Client: At the centre of this site, an asparagine sits on a strand just ahead of two arginines. The target is a clan AA aspartic protease from a Poribacteria bacterium: MIIGKIRADQEAVIELEVVGLNHNEKVEVVIDTGFTGFLMLPSDLIKRLGLQLIGNRRAILGDGSPVSFDLYLAKVVWHGRTRDVPALGAKHDGALIGMSMLSGSRAVLEIVPNGTVTIAPLA

The starting binder is a nanobody: EVQLVESGGGLVQPGRSLTLSCAASGFTSSEYRPGWYRQAPGKQRELVAAIEDDDTDYADSVKGRFTISRDNAKNSIYLQMNSLRPEDTALYYCAADDPRDYFNNYWGQGTQVTVSS

Consultant: Every structure and binding effect here is computed rather than measured. Numbering runs sequentially along each chain, making those target residues Asn56, Arg57 and Arg58. Each candidate is made from, and compared with, the best so far: the working design.

Client: Is N105L deleterious to binding?

Consultant: Yes, severely so in the prediction. Asn105 in the binder's CDR3 loop hydrogen-bonds to the backbone of target Ile54. Leucine's side chain cannot, which may explain why no reliable pose emerges.

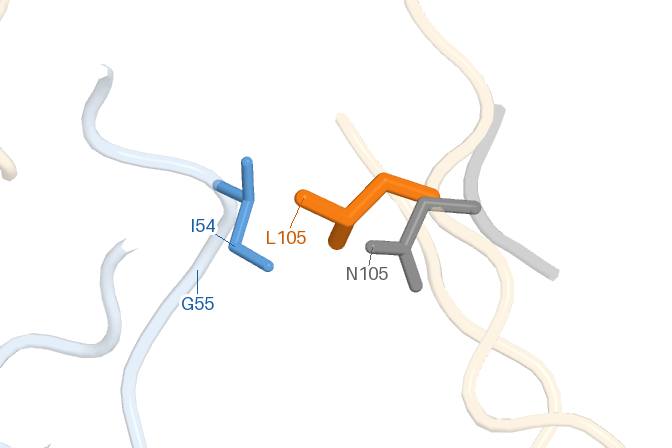
N105L overlaid on the earlier pose by target Ile54 and Gly55, with the old side chain gray, the new orange and the target blue. In every panel, a dashed line is a polar contact in that particular model; a bond that most other predictions lack is treated as absent in the text.

Client: Is the candidate with D98L and Y102I worse at binding?

Consultant: Yes, it is predicted to be worse. In CDR3, Asp98 makes a backbone hydrogen bond to target Arg57, while Tyr102 lies against target Phe38, Arg57, Leu71 and Pro86. The new pose is uncertain, and neither mutation can be blamed alone.

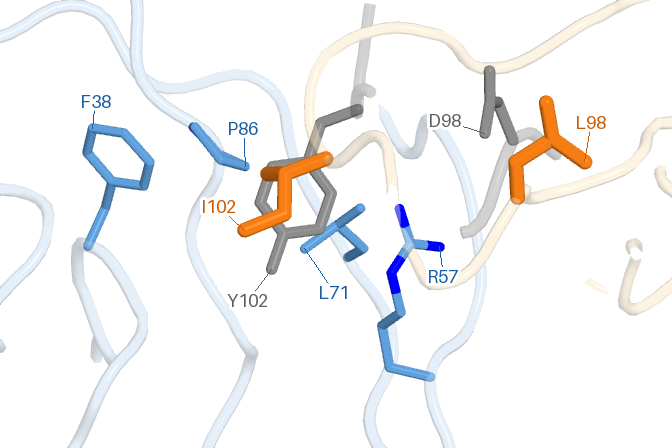
D98L and Y102I with target Phe38, Arg57, Leu71 and Pro86.

Client: Tell me what D98Q does to affinity.

Consultant: It sharply lowers predicted affinity, leaving no dependable pose. Glutamine could make the same backbone bond to target Arg57, so perhaps aspartate's charge or its influence on loop shape matters.

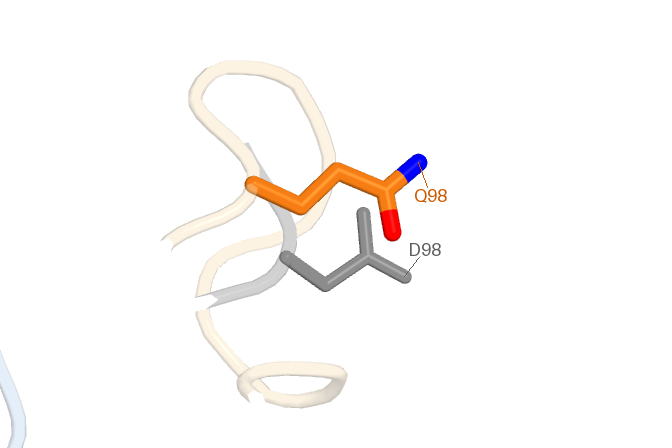
D98Q in the binder.

Client: Consider R33L. Does it raise, lower or preserve binding?

Consultant: It greatly lowers modelled binding. Arg33 in CDR1 hydrogen-bonds to target Asn56, including its backbone, despite the like charge of target Arg58 nearby. Leucine lacks those donors, and the binder's placement becomes doubtful.

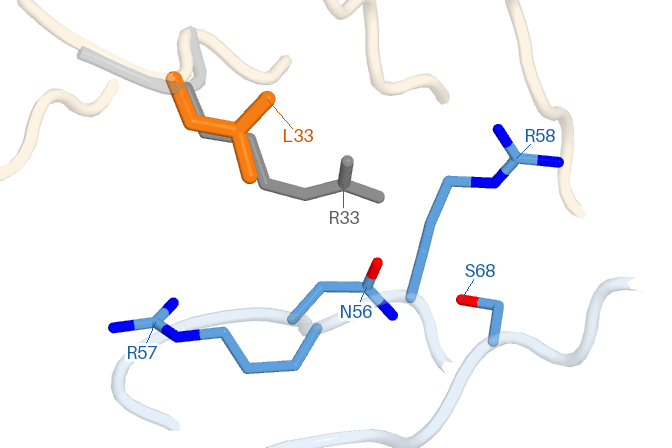
R33L overlaid on the earlier pose by target Asn56, Arg57, Arg58 and Ser68.

Client: How does Y102E with N105E fare against the working design?

Consultant: Far worse, by prediction, with no settled pose. CDR3 gains two negative charges while losing an aromatic ring and the amide that bonds to target Ile54. Glutamate probably suits these largely nonpolar surroundings poorly.

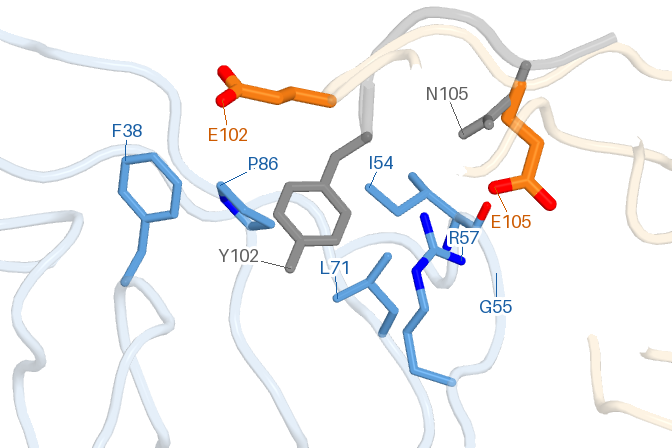
Y102E and N105E overlaid on the earlier pose by target Phe38, Ile54, Leu71 and Pro86.

Client: Is D97W with N105V deleterious?

Consultant: Yes, the computed penalty is large. Asp97 in CDR3 touches target Gly55, bonds to Asn56's backbone and forms a salt bridge with Arg57. Tryptophan may crowd that strand, and valine lacks Asn105's amide, but no trustworthy pose shows which matters.

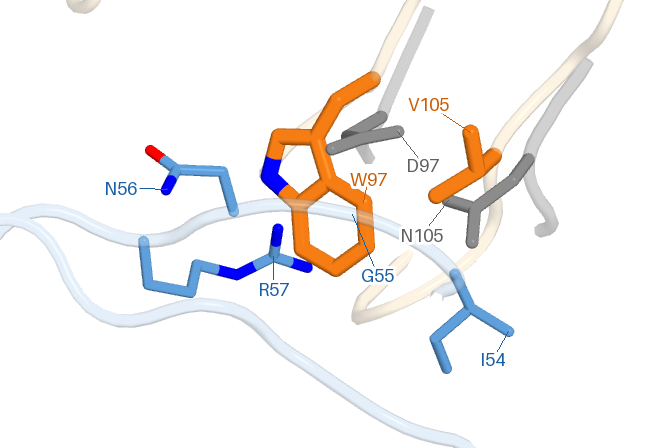
D97W and N105V overlaid on the earlier pose by target Ile54 through Arg57.

Client: Is the D55I candidate worse at binding?

Consultant: No, it's predicted to be better, and becomes the working design. Isoleucine in CDR2 still rests against target Arg58, though the salt bridges from binder Asp55 and Asp57 go. Binder Glu52 gains packing and a backbone hydrogen bond with that arginine, and binder Arg33 meets target Arg57. The improved fit may outweigh the lost charge pairs.

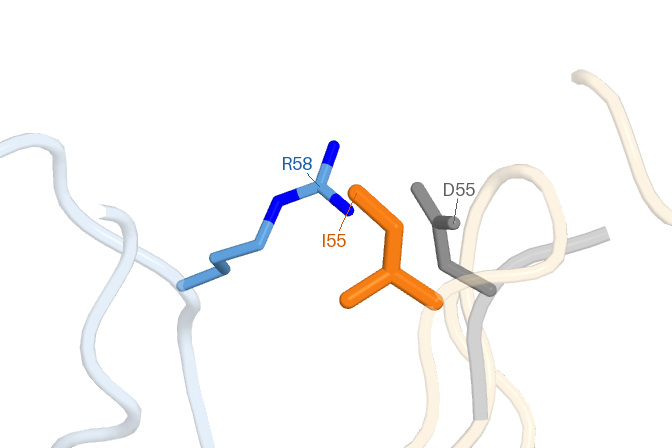
D55I with target Arg58.

Client: Tell me what D97S does to affinity.

Consultant: Expected affinity falls steeply, and the pose is unresolved. Serine is shorter and neutral, so it cannot keep Asp97's salt bridge to target Arg57, a possible cost in this background.

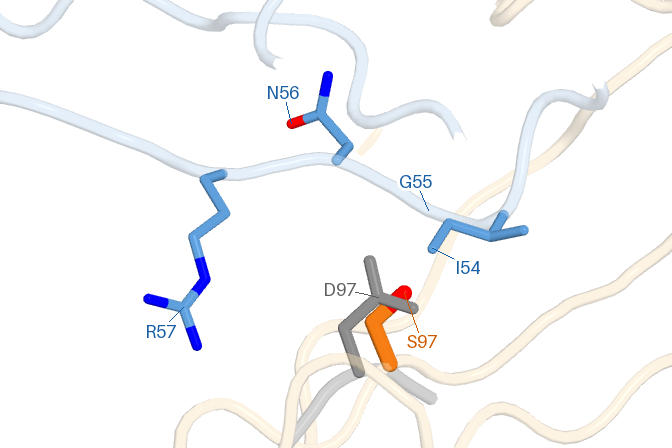
D97S with target Ile54 through Arg57.

Client: Consider Y102P. Does it raise, lower or preserve binding?

Consultant: It lowers predicted binding. Tyrosine spans target Phe38, Arg57, Leu71 and Pro86, whereas proline reaches only Pro86. A broad aromatic ring seems to cover this patch better.

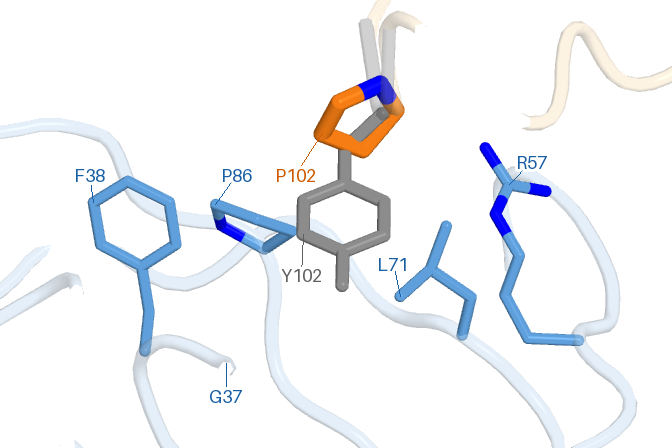
Y102P with target Phe38, Arg57, Leu71 and Pro86.

Client: Briefly, how does S29L with D97S fare?

Consultant: It fares better in the prediction, and both mutations carry forward. Ser97 keeps the bond to target Asn56's backbone but gives up the packing and salt bridge. In the binder's framework, Tyr37 shifts its hydrogen bonding to target Gly55's backbone and Asn56's side chain, and Gln44 meets target Lys47. Since D97S alone does badly, Leu29 appears to make the difference. Yet this CDR1 position has no stable target contact before or after, so the contacts don't explain how.

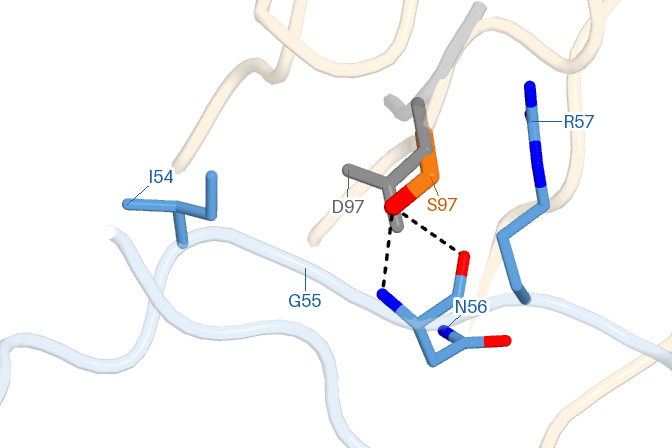
D97S with target Ile54 through Arg57.

Client: Is R33H deleterious to binding?

Consultant: Yes, strongly, as modelled. Binder Arg33 stretches along target Asn56, Arg57 and Arg58. Histidine probably lacks the reach, and gives no convincing pose.

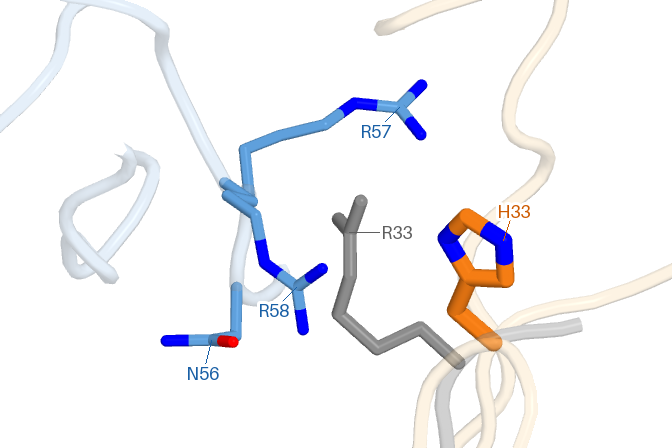
R33H with target Asn56, Arg57 and Arg58.

Client: Is the P34A candidate worse than the working design?

Consultant: No, it's predicted to bind better, and Ala34 is kept. Neither residue at this CDR1 position steadily touches the target. Binder Leu47 regains contact with target Asn56, while binder Ile55 leaves target Arg58 and binder Asp57 loses a bond to target Ser68's backbone. Removing proline's constraint may let the binder settle differently.

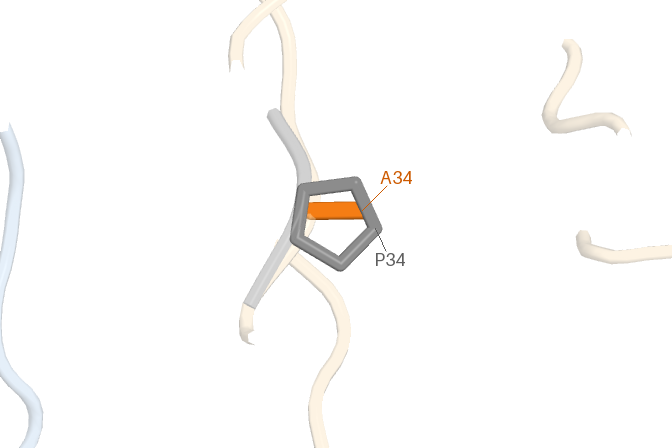
P34A in the binder.

Client: Tell me what S97D with R100E does to affinity.

Consultant: It lowers computed affinity greatly. Asp97 keeps the bond to target Asn56's backbone and touches Gly55, but recovers no salt bridge. Glu100 loses Arg100's glancing contact with target Arg57. Binder Tyr37 trades hydrogen bonds to target Gly55, Asn56 and Asp70 for one to Asn56's backbone. That rearrangement may be the cost, with either mutation responsible.

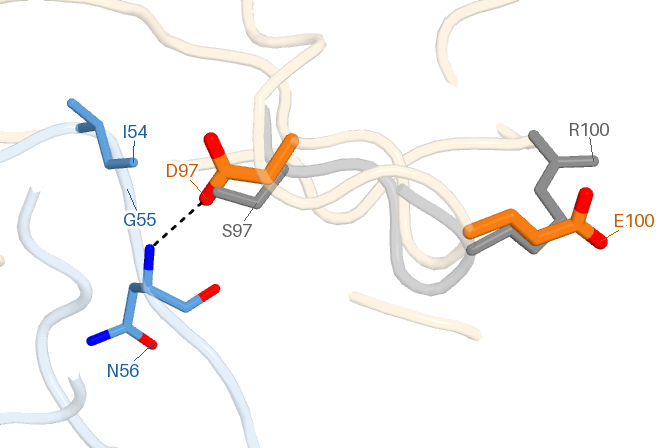
S97D and R100E with target Ile54, Gly55 and Asn56.

Client: Consider R33T. Does it raise, lower or preserve binding?

Consultant: It lowers predicted binding by a wide margin. Arg33 now hydrogen-bonds to target Asn56 and Ser68 as well as lying along the strand. Threonine only grazes Asn56, suggesting that polarity without length is insufficient.

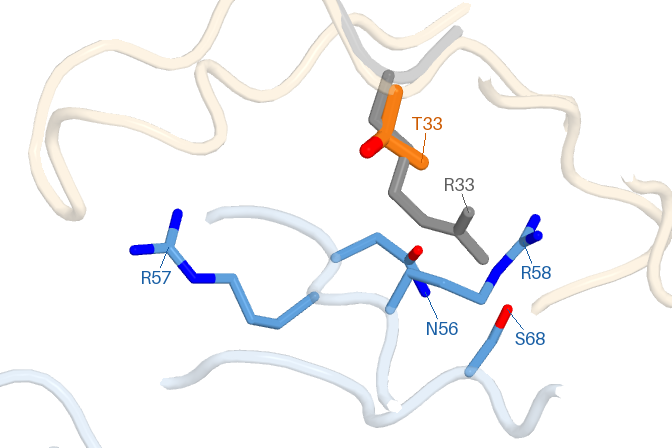
R33T with target Asn56, Arg57, Arg58 and Ser68.

Client: How does the N105M candidate fare?

Consultant: Much worse, as modelled, with no clear placement. Asn105 now simply rests against target Ile54, so that contact doesn't explain the loss. With N105L also doing poorly, a compact polar residue seems preferred.

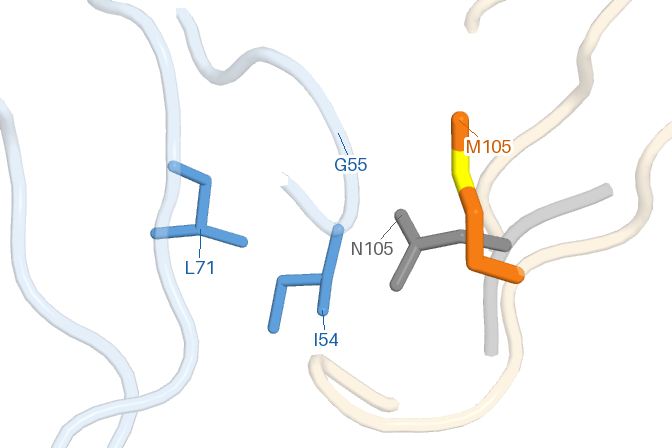
N105M with target Ile54, Gly55 and Leu71.

Client: Is D53L deleterious?

Consultant: Yes, it is predicted to be. Asp53 in CDR2 forms a salt bridge with target Arg58, which leucine merely brushes. Unlike at binder position 55, the charge here seems worth keeping.

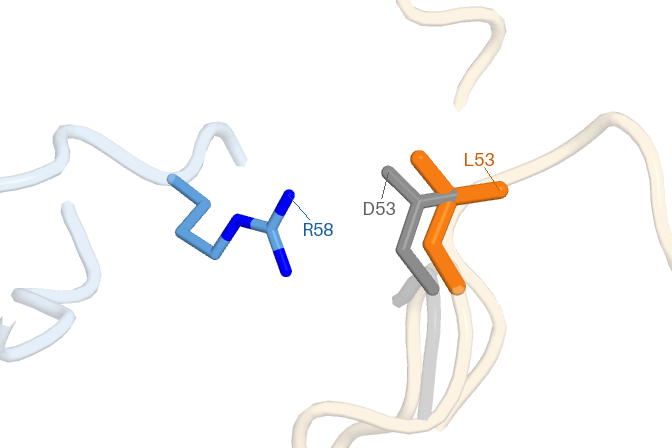
D53L with target Arg58.

Client: Is R33D with N105M worse at binding?

Consultant: Yes, far worse by prediction, without a credible pose. Aspartate shortens and reverses the charge of the side chain that bonds to target Asn56 and Ser68. But methionine beside target Ile54 is damaging alone, so R33D's share is unknown.

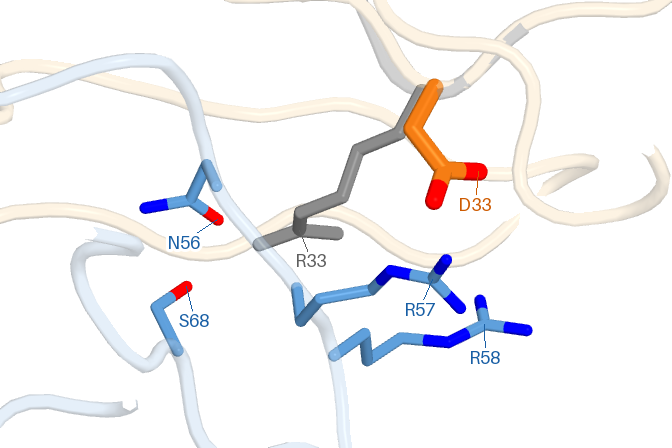
R33D overlaid on the earlier pose by target Asn56, Arg57, Arg58 and Ser68.

Client: Tell me what R33L with D57R does to affinity.

Consultant: Expected affinity drops heavily, and the pose is uncertain. Asp57 in CDR2 only skims target Val67 and Ser68. Losing binder Arg33's hydrogen bonds could suffice, given R33L earlier, so the new arginine's effect stays unclear.

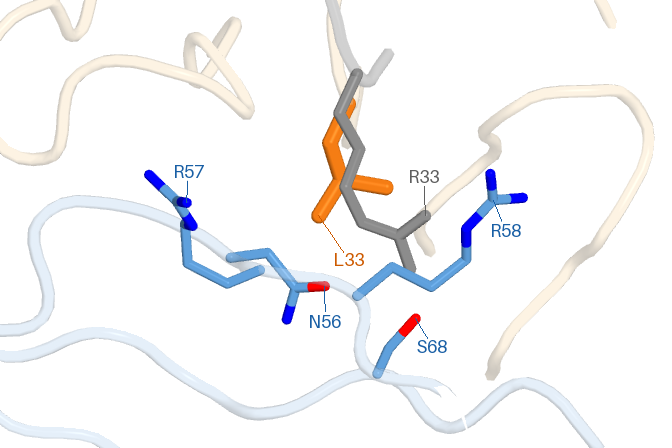
R33L with target Asn56, Arg57, Arg58 and Ser68.

Client: Consider S97T. Does it raise, lower or preserve binding?

Consultant: It sharply lowers modelled binding. Serine's bond to target Asn56's backbone gives way to faint contacts with Ile54, Gly55 and Asn56. Binder Tyr37 and Trp107 also lose hydrogen bonds to target Asp70 and Ile54, respectively. Threonine's extra methyl may disturb the close approach to the strand.

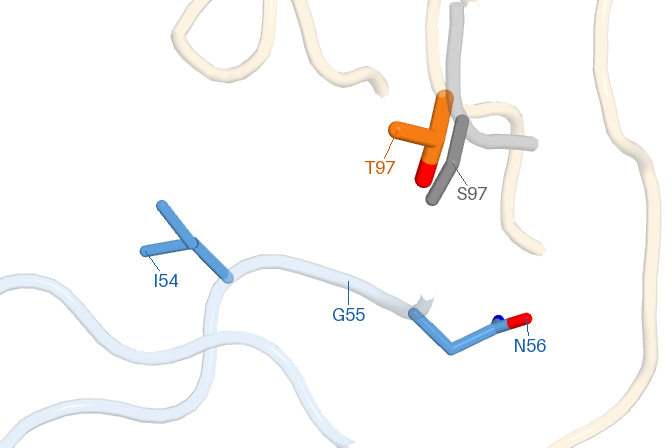
S97T with target Ile54, Gly55 and Asn56.

Client: Which candidate ranks highest overall?

Consultant: The one carrying S29L, P34A, D55I and D97S, with a confidently modelled interface and far better predicted binding than the start: EVQLVESGGGLVQPGRSLTLSCAASGFTLSEYRAGWYRQAPGKQRELVAAIEDDITDYADSVKGRFTISRDNAKNSIYLQMNSLRPEDTALYYCAASDPRDYFNNYWGQGTQVTVSS

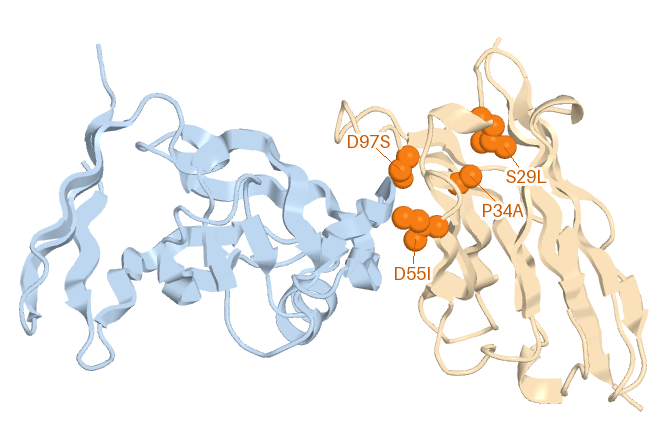
The final complex, target pale blue and binder pale orange, with side chains that differ from the start as orange spheres.

Client: What does this target want from a binder?

Consultant: The predictions favor hydrogen bonds along the target strand from Ile54 to Arg58, flanked by aromatic packing. On the binder, that means long Arg33 reaching target Asn56 and Ser68, small Ser97 when accompanied by Leu29, and Asp98 and Asn105 retained. Acidic Glu52 and Asp53 pair with target Arg58, while binder position 55 does better as isoleucine and 34 as alanine.

Binder Tyr102 and Phe103 cover the nonpolar patch around target Pro86, and framework Tyr37 and Trp107 bond to the strand's backbone, though of these only Tyr102 is varied here. The predictions disfavor shortening Arg33, removing Tyr102's aromatic ring, putting leucine at 53 or threonine at 97, and making 105 hydrophobic.